# Editing a minibinder against ribosomal protein uS4

How do you hold on to a surface where greasy side chains sit among lysines? Nonpolar groups gain from being buried, while charged ones resist losing their water unless they find a partner. That is the problem posed by this largely helical site on our target, small ribosomal subunit protein uS4 from Candidatus Woesearchaeota.

Here is the target: MGDPRKQRKKYNTPRHPWEAERIKEERELMKEYGLKNKKEVWKMNSMLKHIKKQTKDLISRRGTPKAEEDEKMFLAKLAKLNLINAGAKIEDVLDLHIKDVLERRLQTQMIRKGLAKTIKQARQFIVHGHVMVNGKKIDVPSYIVSSKEENTIEFSPKSALADEEHPERSNKQVVQEEAKDKEGGEE

And here is our starting minibinder, 67 residues long: GSSLLRLFWDMMLLYMQYGGKKELIKEAARKEYGMSEEQFEKLYEIMERAFENEEAFDKAMEELANQ

Here is the predicted structure of the unmutated complex.
Amino acid sequence: MGDPRKQRKKYNTPRHPWEAERIKEERELMKEYGLKNKKEVWKMNSMLKHIKKQTKDLISRRGTPKAEEDEKMFLAKLAKLNLINAGAKIEDVLDLHIKDVLERRLQTQMIRKGLAKTIKQARQFIVHGHVMVNGKKIDVPSYIVSSKEENTIEFSPKSALADEEHPERSNKQVVQEEAKDKEGGEE
Amino acid sequence: GSSLLRLFWDMMLLYMQYGGKKELIKEAARKEYGMSEEQFEKLYEIMERAFENEEAFDKAMEELANQ
């Protein structure tokens, strides 16, 4: 004789929505950013949790010259990785999200810069050694592109992919041929 | 006290930046932070263990704070 209350999961309801939402978010992140497994997501979350713990510690220790120096160095390191804007306040670090970190990955930047059409293609280009960052070949898809490196991403000149017309790069947009209307207006 | 914790911070950011490639992280740690090879190997082992799960991470942080 089944007890309908057990089937309703009454005693666990307040906690389940939190876990279901987290699992959904992890799946969406893995799809969007081309992550290989949940461990990558967990590592990113752990690093963010640690960053935020350090941030809270720095805020609580304000008022000493050493704490102010530590804060400045900490902010500079995060800004170098493009995780926060130049001139951001320490409190802004508490608003960091895993997407902010994932956006800085070389794999993601290949998409944002139009060098690859899909996140999977971006990974292939990187792993096969076609991609240069600041004149250096980088074959690590998860490499975090710093602010100095952001505009230095390009294909190796020895790679056939250096040709924008290459079939695998067919990311060129149809040229907008809305030729300027010869103004046919009356008058 | 907390100098190992600060170096662990630097190592974690380098790990993030170089995508977990140990040789790249080691060279950067030495060049940018003056980290000795002995310090690097110790902290890298703790960091790798800390990434196993959230409990391992908290334990690693507690271990470093006591050092």
């Amino acid at each position: 004789m089944g007890d309908p209350r057990k089937q309703r999961k009454k005693y666990n309801t307040p906690r389940h929505p939190w876990e279901a939402e987290r699992i959904k978010e992890e799946r969406e992140l893995m799809k969007e950013y081309g992550l290989k497994n949940k461990k990558e997501v967990w590592k990113m979350n752990s690093m963010l949790k640690h960053i935020k713990k350090q941030t809270k510690d720095l805020i609580s220790r304000r008022g000493t010259p050493k704490a102010e120096e530590d804060e400045k160095m900490f902010l500079a390191k995060l800004a170098k990785l493009n995780l926060i804007n130049a001139g951001a306040k320490i409190e802004d670090v508490l608003d960091l999200h895993i997407k902010d970190v994932l956006e800085r990955r070389l794999q993601t930047q290949m998409i944002r810069k139009g060098l690859a059409k899909t996140i999977k293609q971006a990974r292939q280009f990187i792993v096969h050694g076609h991609v240069m960052v600041n004149g250096k070949k980088i074959d690590v898809p998860s490499y975090i592109v710093s602010s100095k490196e952001e505009n230095t991403i390009e294909f190796s000149p020895k790679s056939a992919l250096a040709d924008e017309e290459h079939p695998e790069r067919s990311n060129k947009q149809v040229v907008q041929e809305e030729a300027k209307d010869k103004e046919g207006g009356e008058e | 006290g907390s100098s190992l914790l600060r170096l662990f911070w630097d190592m974690m950011l380098l790990y993030m930046q170089y995508g977990g490639k140990k040789e790249l992280i080691k060279e950067a740690a030495r060049k940018e932070y003056g980290m000795s090879e002995e310090q690097f190997e110790k902290l890298y082992e703790i960091m790798e263990r800390a990434f196993e799960n959230e409990e391992a991470f908290d334990k690693a942080m507690e271990e470093l704070a006591n050092q």

Every structure and outcome here comes from computation, and none is measured. At the outset, the binder's first helix lies against target residues including M47, I51, K77 and Y143, while its third and fourth helices meet the stretch from W42 to K53. Each design makes one edit to the best sequence so far, which we will call the template.

1. If we edit the binder by G1->P, it is predicted to bind just as strongly. Neither glycine nor proline keeps up any contact with the target from this end of the chain. Elsewhere, binder K21 gains a salt bridge to target D139, and binder D58 loses its bridge to target K53. The template stays as it is.

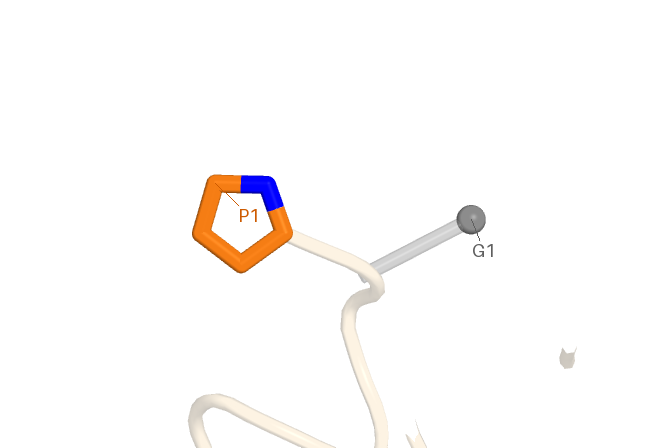
G1->P, with the old binder laid onto the new pose, the old side chain gray and the new one orange; target residues, blue in close-ups, are too distant to appear here. Throughout, dashed lines are the polar contacts of just the one model drawn; the text goes by what most predictions agree on, which may be fewer bonds.

2. Carrying N53->G, the modelled complex appears as stable as the template. This loop asparagine only grazes target W42, and glycine makes no lasting contact. The side chain seems to contribute little, and we leave the template unchanged.

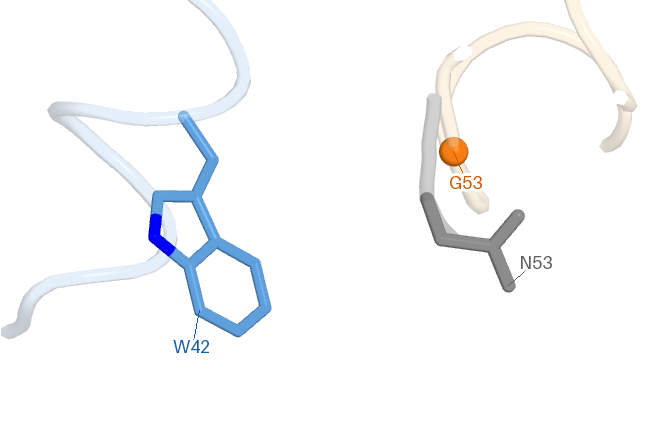
N53->G beside target W42.

3. Next comes E52->L, and this binder is expected to bind about as strongly as the template. Glutamate and leucine alike just brush target W42 from the third helix. The neighboring binder residue, F51, trades its packing on target W42 for S46, with no evident benefit, so the edit is not kept.

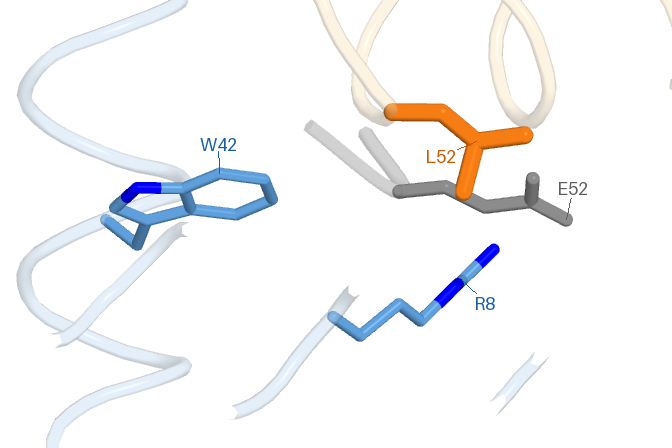
E52->L with target R8 and W42.

4. If we make the edit W9->I, the binder is predicted to bind far more strongly. The tryptophan, in the first helix, rests against target H50, I51 and Q54 and hydrogen-bonds to Q54, whereas isoleucine only skims Q54 and F74. But look at the rest of the interface: binder L13 now packs against target I51 and L78, and binder D58 hydrogen-bonds to target H50. Plausibly the bulky ring keeps the binder from settling. This design becomes the template.

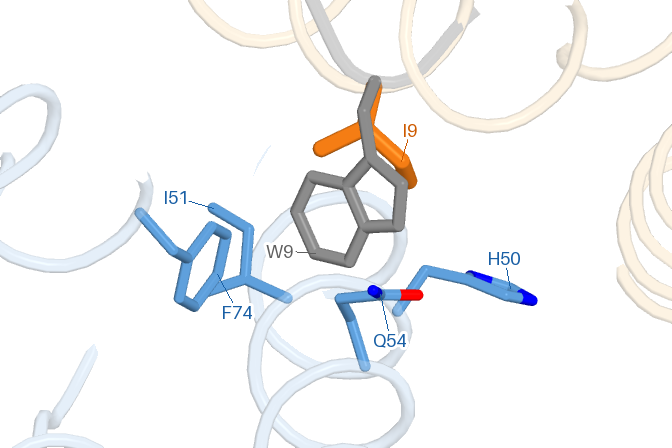
W9->I among target H50, I51, Q54 and F74.

5. With I9->L, the computed complex appears less stable than the template. Leucine actually leans more fully on target Q54, while binder L13 loses target L78. These side chains are isomers, so the difference is probably one of shape, with isoleucine's branch near the backbone fitting better. We keep I9.

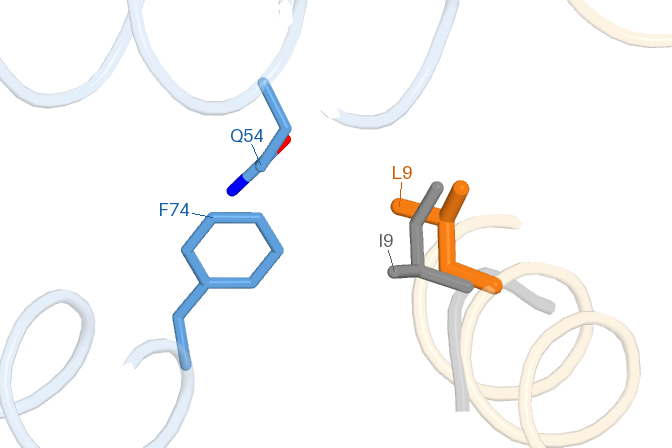
I9->L with target Q54 and F74.

6. We turn to K21->N, and predicted binding is weaker than the template's. The loop lysine lies against target V140, which asparagine hardly reaches, and binder L13 again loses target L78. Remember that lysine carries its charge on a long hydrocarbon stem, which likely suits a valine better than a short amide does. K21 stays.

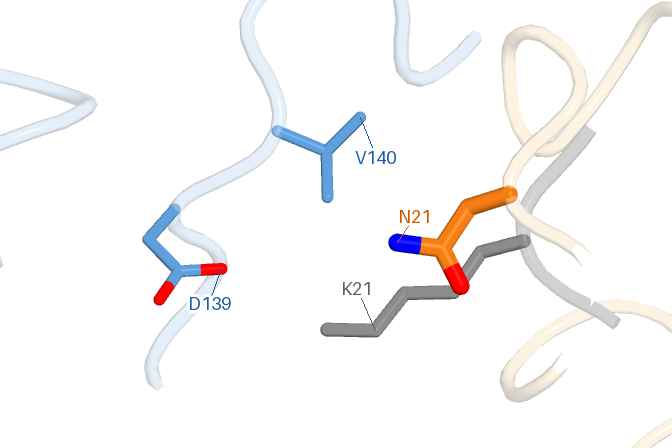
K21->N near target D139 and V140.

7. If the edit is F51->I, we expect the binder to bind less strongly. From the third helix, the phenylalanine spans target W42, K43 and M47. Isoleucine retains M47 and adds a backbone hydrogen bond to target S46, but gives up the rest, and binder Y15 loses its hydrogen bond to target K43. A new salt bridge from binder E54 to target K53 apparently cannot replace the broad ring, so we keep F51.

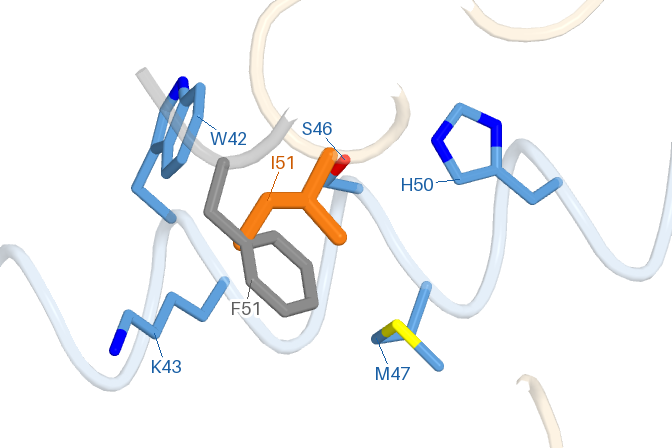
F51->I with target W42, K43, S46, M47 and H50.

8. Carrying N53->F, the modelled complex looks less stable than the template. Where asparagine brushes target W42, phenylalanine finds no steady partner, and the binder shifts. Binder E55 comes against target K39 and W42, while binder F57 and D58 let go of target H50. Since glycine is tolerated here, the trouble is probably added bulk disturbing the pose. We discard the edit.

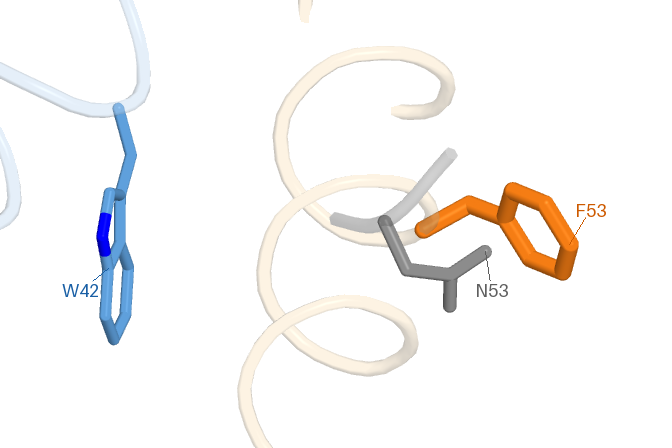
N53->F beside target W42.

9. Now we evaluate E54->V, which is predicted to bind more weakly than the template. The glutamate, early in the fourth helix, packs against target W42. Valine holds no contact there, and binder L13 loses target L78. Being more nonpolar seems no help when the side chain fails to meet the ring. The template stands.

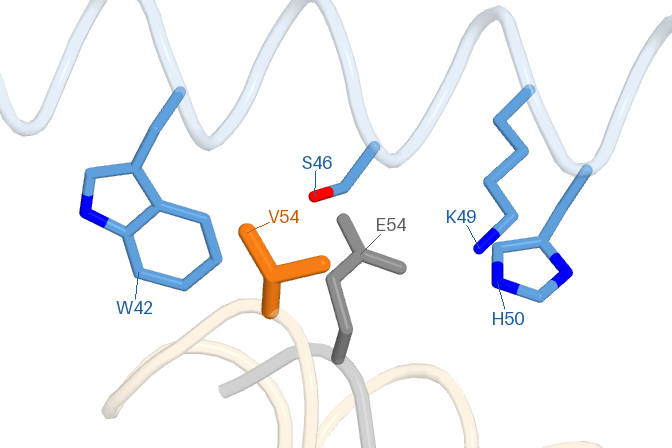
E54->V with target W42, S46, K49 and H50.

10. If we edit by Y18->L, predicted binding becomes far weaker. This tyrosine in the first helix lies against target Y143, while leucine leaves that ring and only grazes V140. The contacts of binder L13 with target L78 and binder D58 with target H50 also go. A flat aromatic face is probably the better partner for Y143, and Y18 stays.

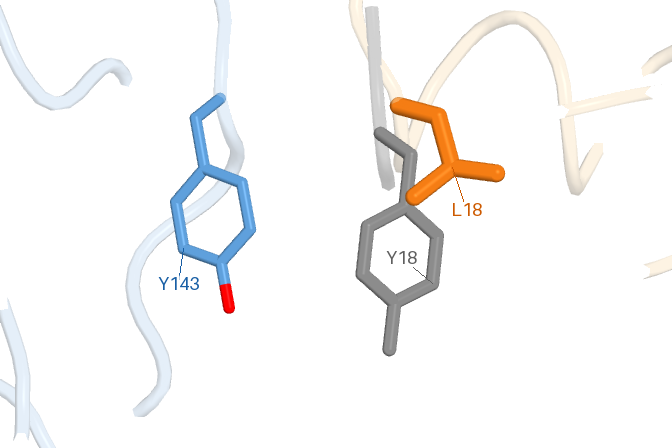
Y18->L beside target Y143.

11. With Y18->W, the computed complex appears less stable than the template. Tryptophan keeps target Y143 and adds I138, and binder Q17 gains packing on target Y143 and I144, though binder D58 loses its hydrogen bond to target H50. The penalty is milder than leucine's, which suggests that a ring helps and that tyrosine is nearer the size this spot accepts. We retain tyrosine.

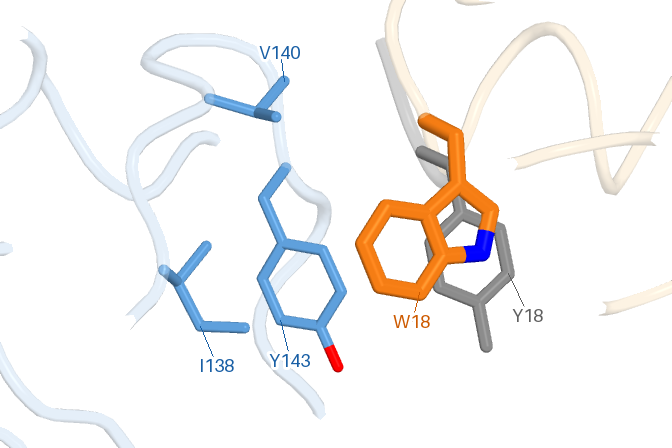
Y18->W with target I138, V140 and Y143.

12. Next is M16->V, and this binder is expected to bind far more weakly. Methionine reaches from the first helix into a nonpolar cluster of target M47, I51 and V101. Valine meets M47 and I144 but loses I51 and V101, and the salt bridge from binder E32 to target K80 is among the other casualties. The cluster seems to need a long, flexible side chain, so M16 remains.

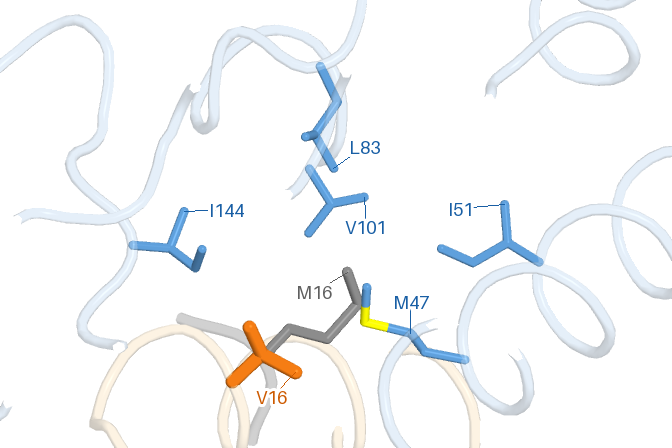
M16->V among target M47, I51, L83, V101 and I144.

13. If we introduce D58->L, the binder is predicted to hold the target less strongly. The aspartate, in the fourth helix, hydrogen-bonds to target H50. Leucine's side chain cannot do that and finds no packing in return, while binder F57 slips off target S46. A carboxylate presumably suits this patch of histidine and lysines better, and we keep it.

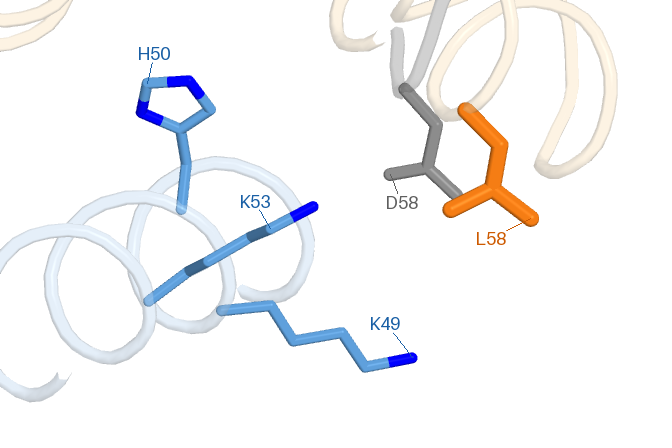
D58->L with target K49, H50 and K53.

14. Carrying G19->S, the modelled complex appears far less stable than the template. The glycine, just past the first helix, lightly touches target V140 and S142. Serine gains a hydrogen bond to S142, yet binder L13 loses target I51 and L78, and binder F57 loses target S46. Perhaps this turn needs glycine's small size or backbone freedom to seat the helix. G19 stays.

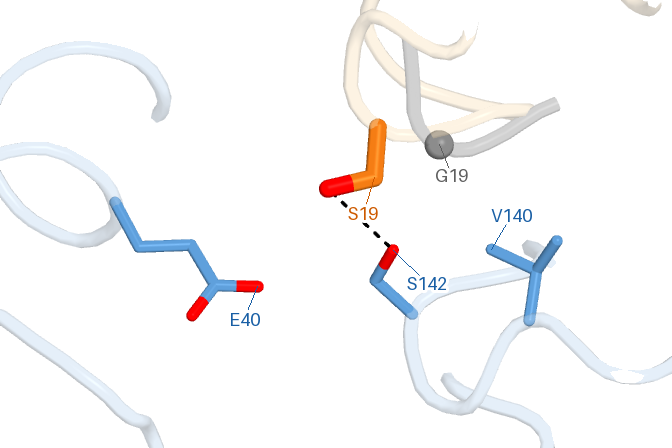
G19->S with target E40, V140 and S142.

15. We evaluate E54->P, and predicted binding is stronger than the template's. Proline packs against target W42, as glutamate does and valine does not. Its rigid ring is often comfortable at the start of a helix, and may steady this one against the tryptophan. Binder M12 also gains target I51. Notice that binder L13 loses target L78 here too, so that loss alone is a poor explanation for earlier setbacks. This design, with I9 and P54, becomes the template.

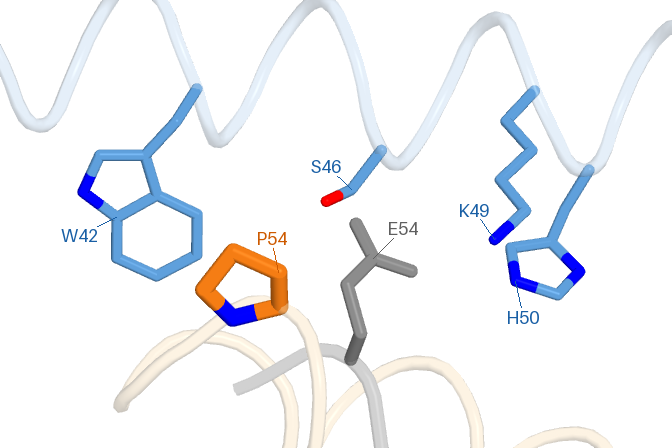
E54->P with target W42, S46, K49 and H50.

16. If the binder is edited by R6->K, it is expected to bind just as strongly. In this template, the arginine in the first helix has no lasting target contact. Lysine forms a salt bridge with target D70 but also approaches the positive charge of target K66, so attraction and repulsion may cancel. We stay with R6.

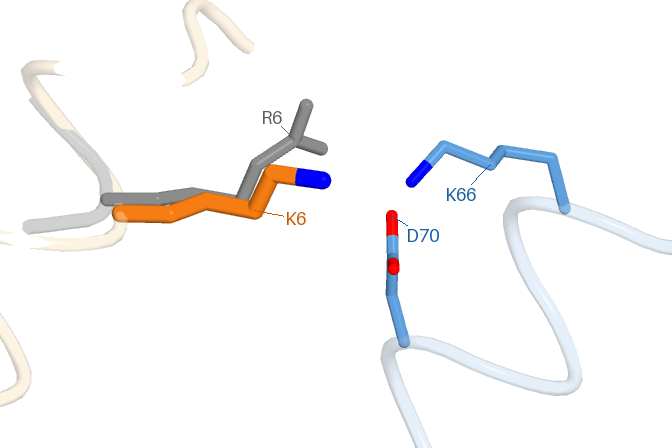
R6->K near target K66 and D70.

17. With M12->S, the computed complex appears far less stable than the template. This methionine in the first helix covers target M47 and I51, whereas serine merely brushes H50. Binder F51, F57 and D58 also lose their contacts with target K43, M47 and H50, respectively. A new salt bridge from binder E52 to target K39 seems poor compensation for the lost nonpolar packing, and M12 stays.

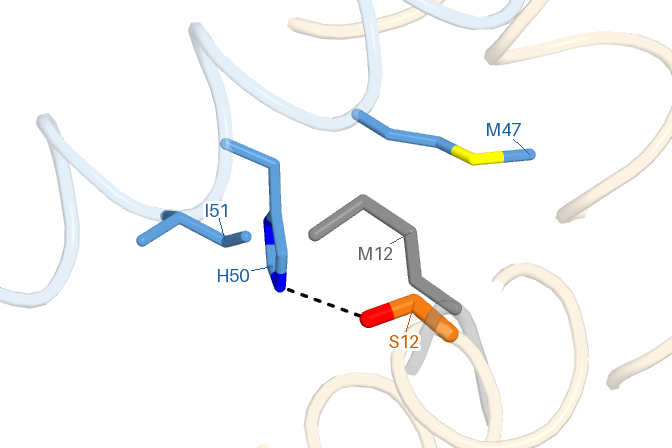
M12->S with target M47, H50 and I51.

The best design overall is therefore design 15, which carries W9->I and E54->P. Its interface is modelled with confidence, and it is predicted to bind far more strongly than the starting binder.

Here is its sequence: GSSLLRLFIDMMLLYMQYGGKKELIKEAARKEYGMSEEQFEKLYEIMERAFENPEAFDKAMEELANQ

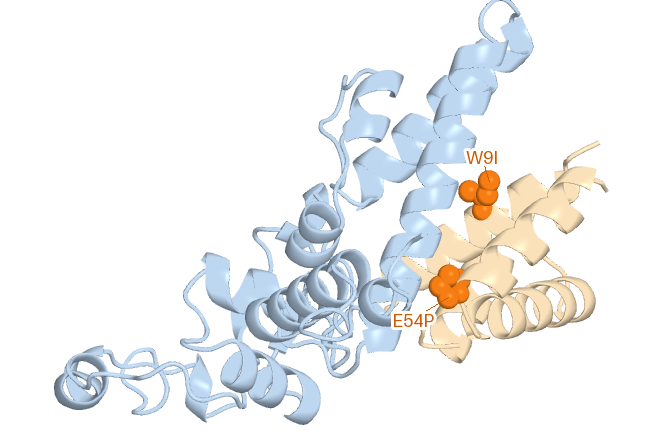
The whole final complex, with the target pale blue, the binder pale orange and the side chains that differ from the start as orange spheres.

So what does this target want from a binder? The predictions favor a nonpolar center, with the binder's long M12 and M16 against target M47 and I51, and binder L13 alongside. At binder position 9 they prefer isoleucine to leucine, and greatly prefer it to tryptophan. Around that center they favor rings on the binder: Y18 against target Y143, F51 across target K43 and M47, and P54 on target W42. In the binder loop after the first helix, they favor glycine at 19 and a lysine at 21 that reaches target V140.

The target's charges are met by binder acids. D58 pairs with target K49 and H50, while D10 and E32, neither tested by an edit, bridge to target K77 and K80. The edits tried at binder positions 1, 6 and 52 make little difference.

The predictions argue against shortening the binder's central methionines, adding bulk at 9, 19 or 53, and replacing D58 with a greasy residue. They also suggest judging any new contact by what happens around it, since an added hydrogen bond or salt bridge can come with a poorer fit across the rest of the site.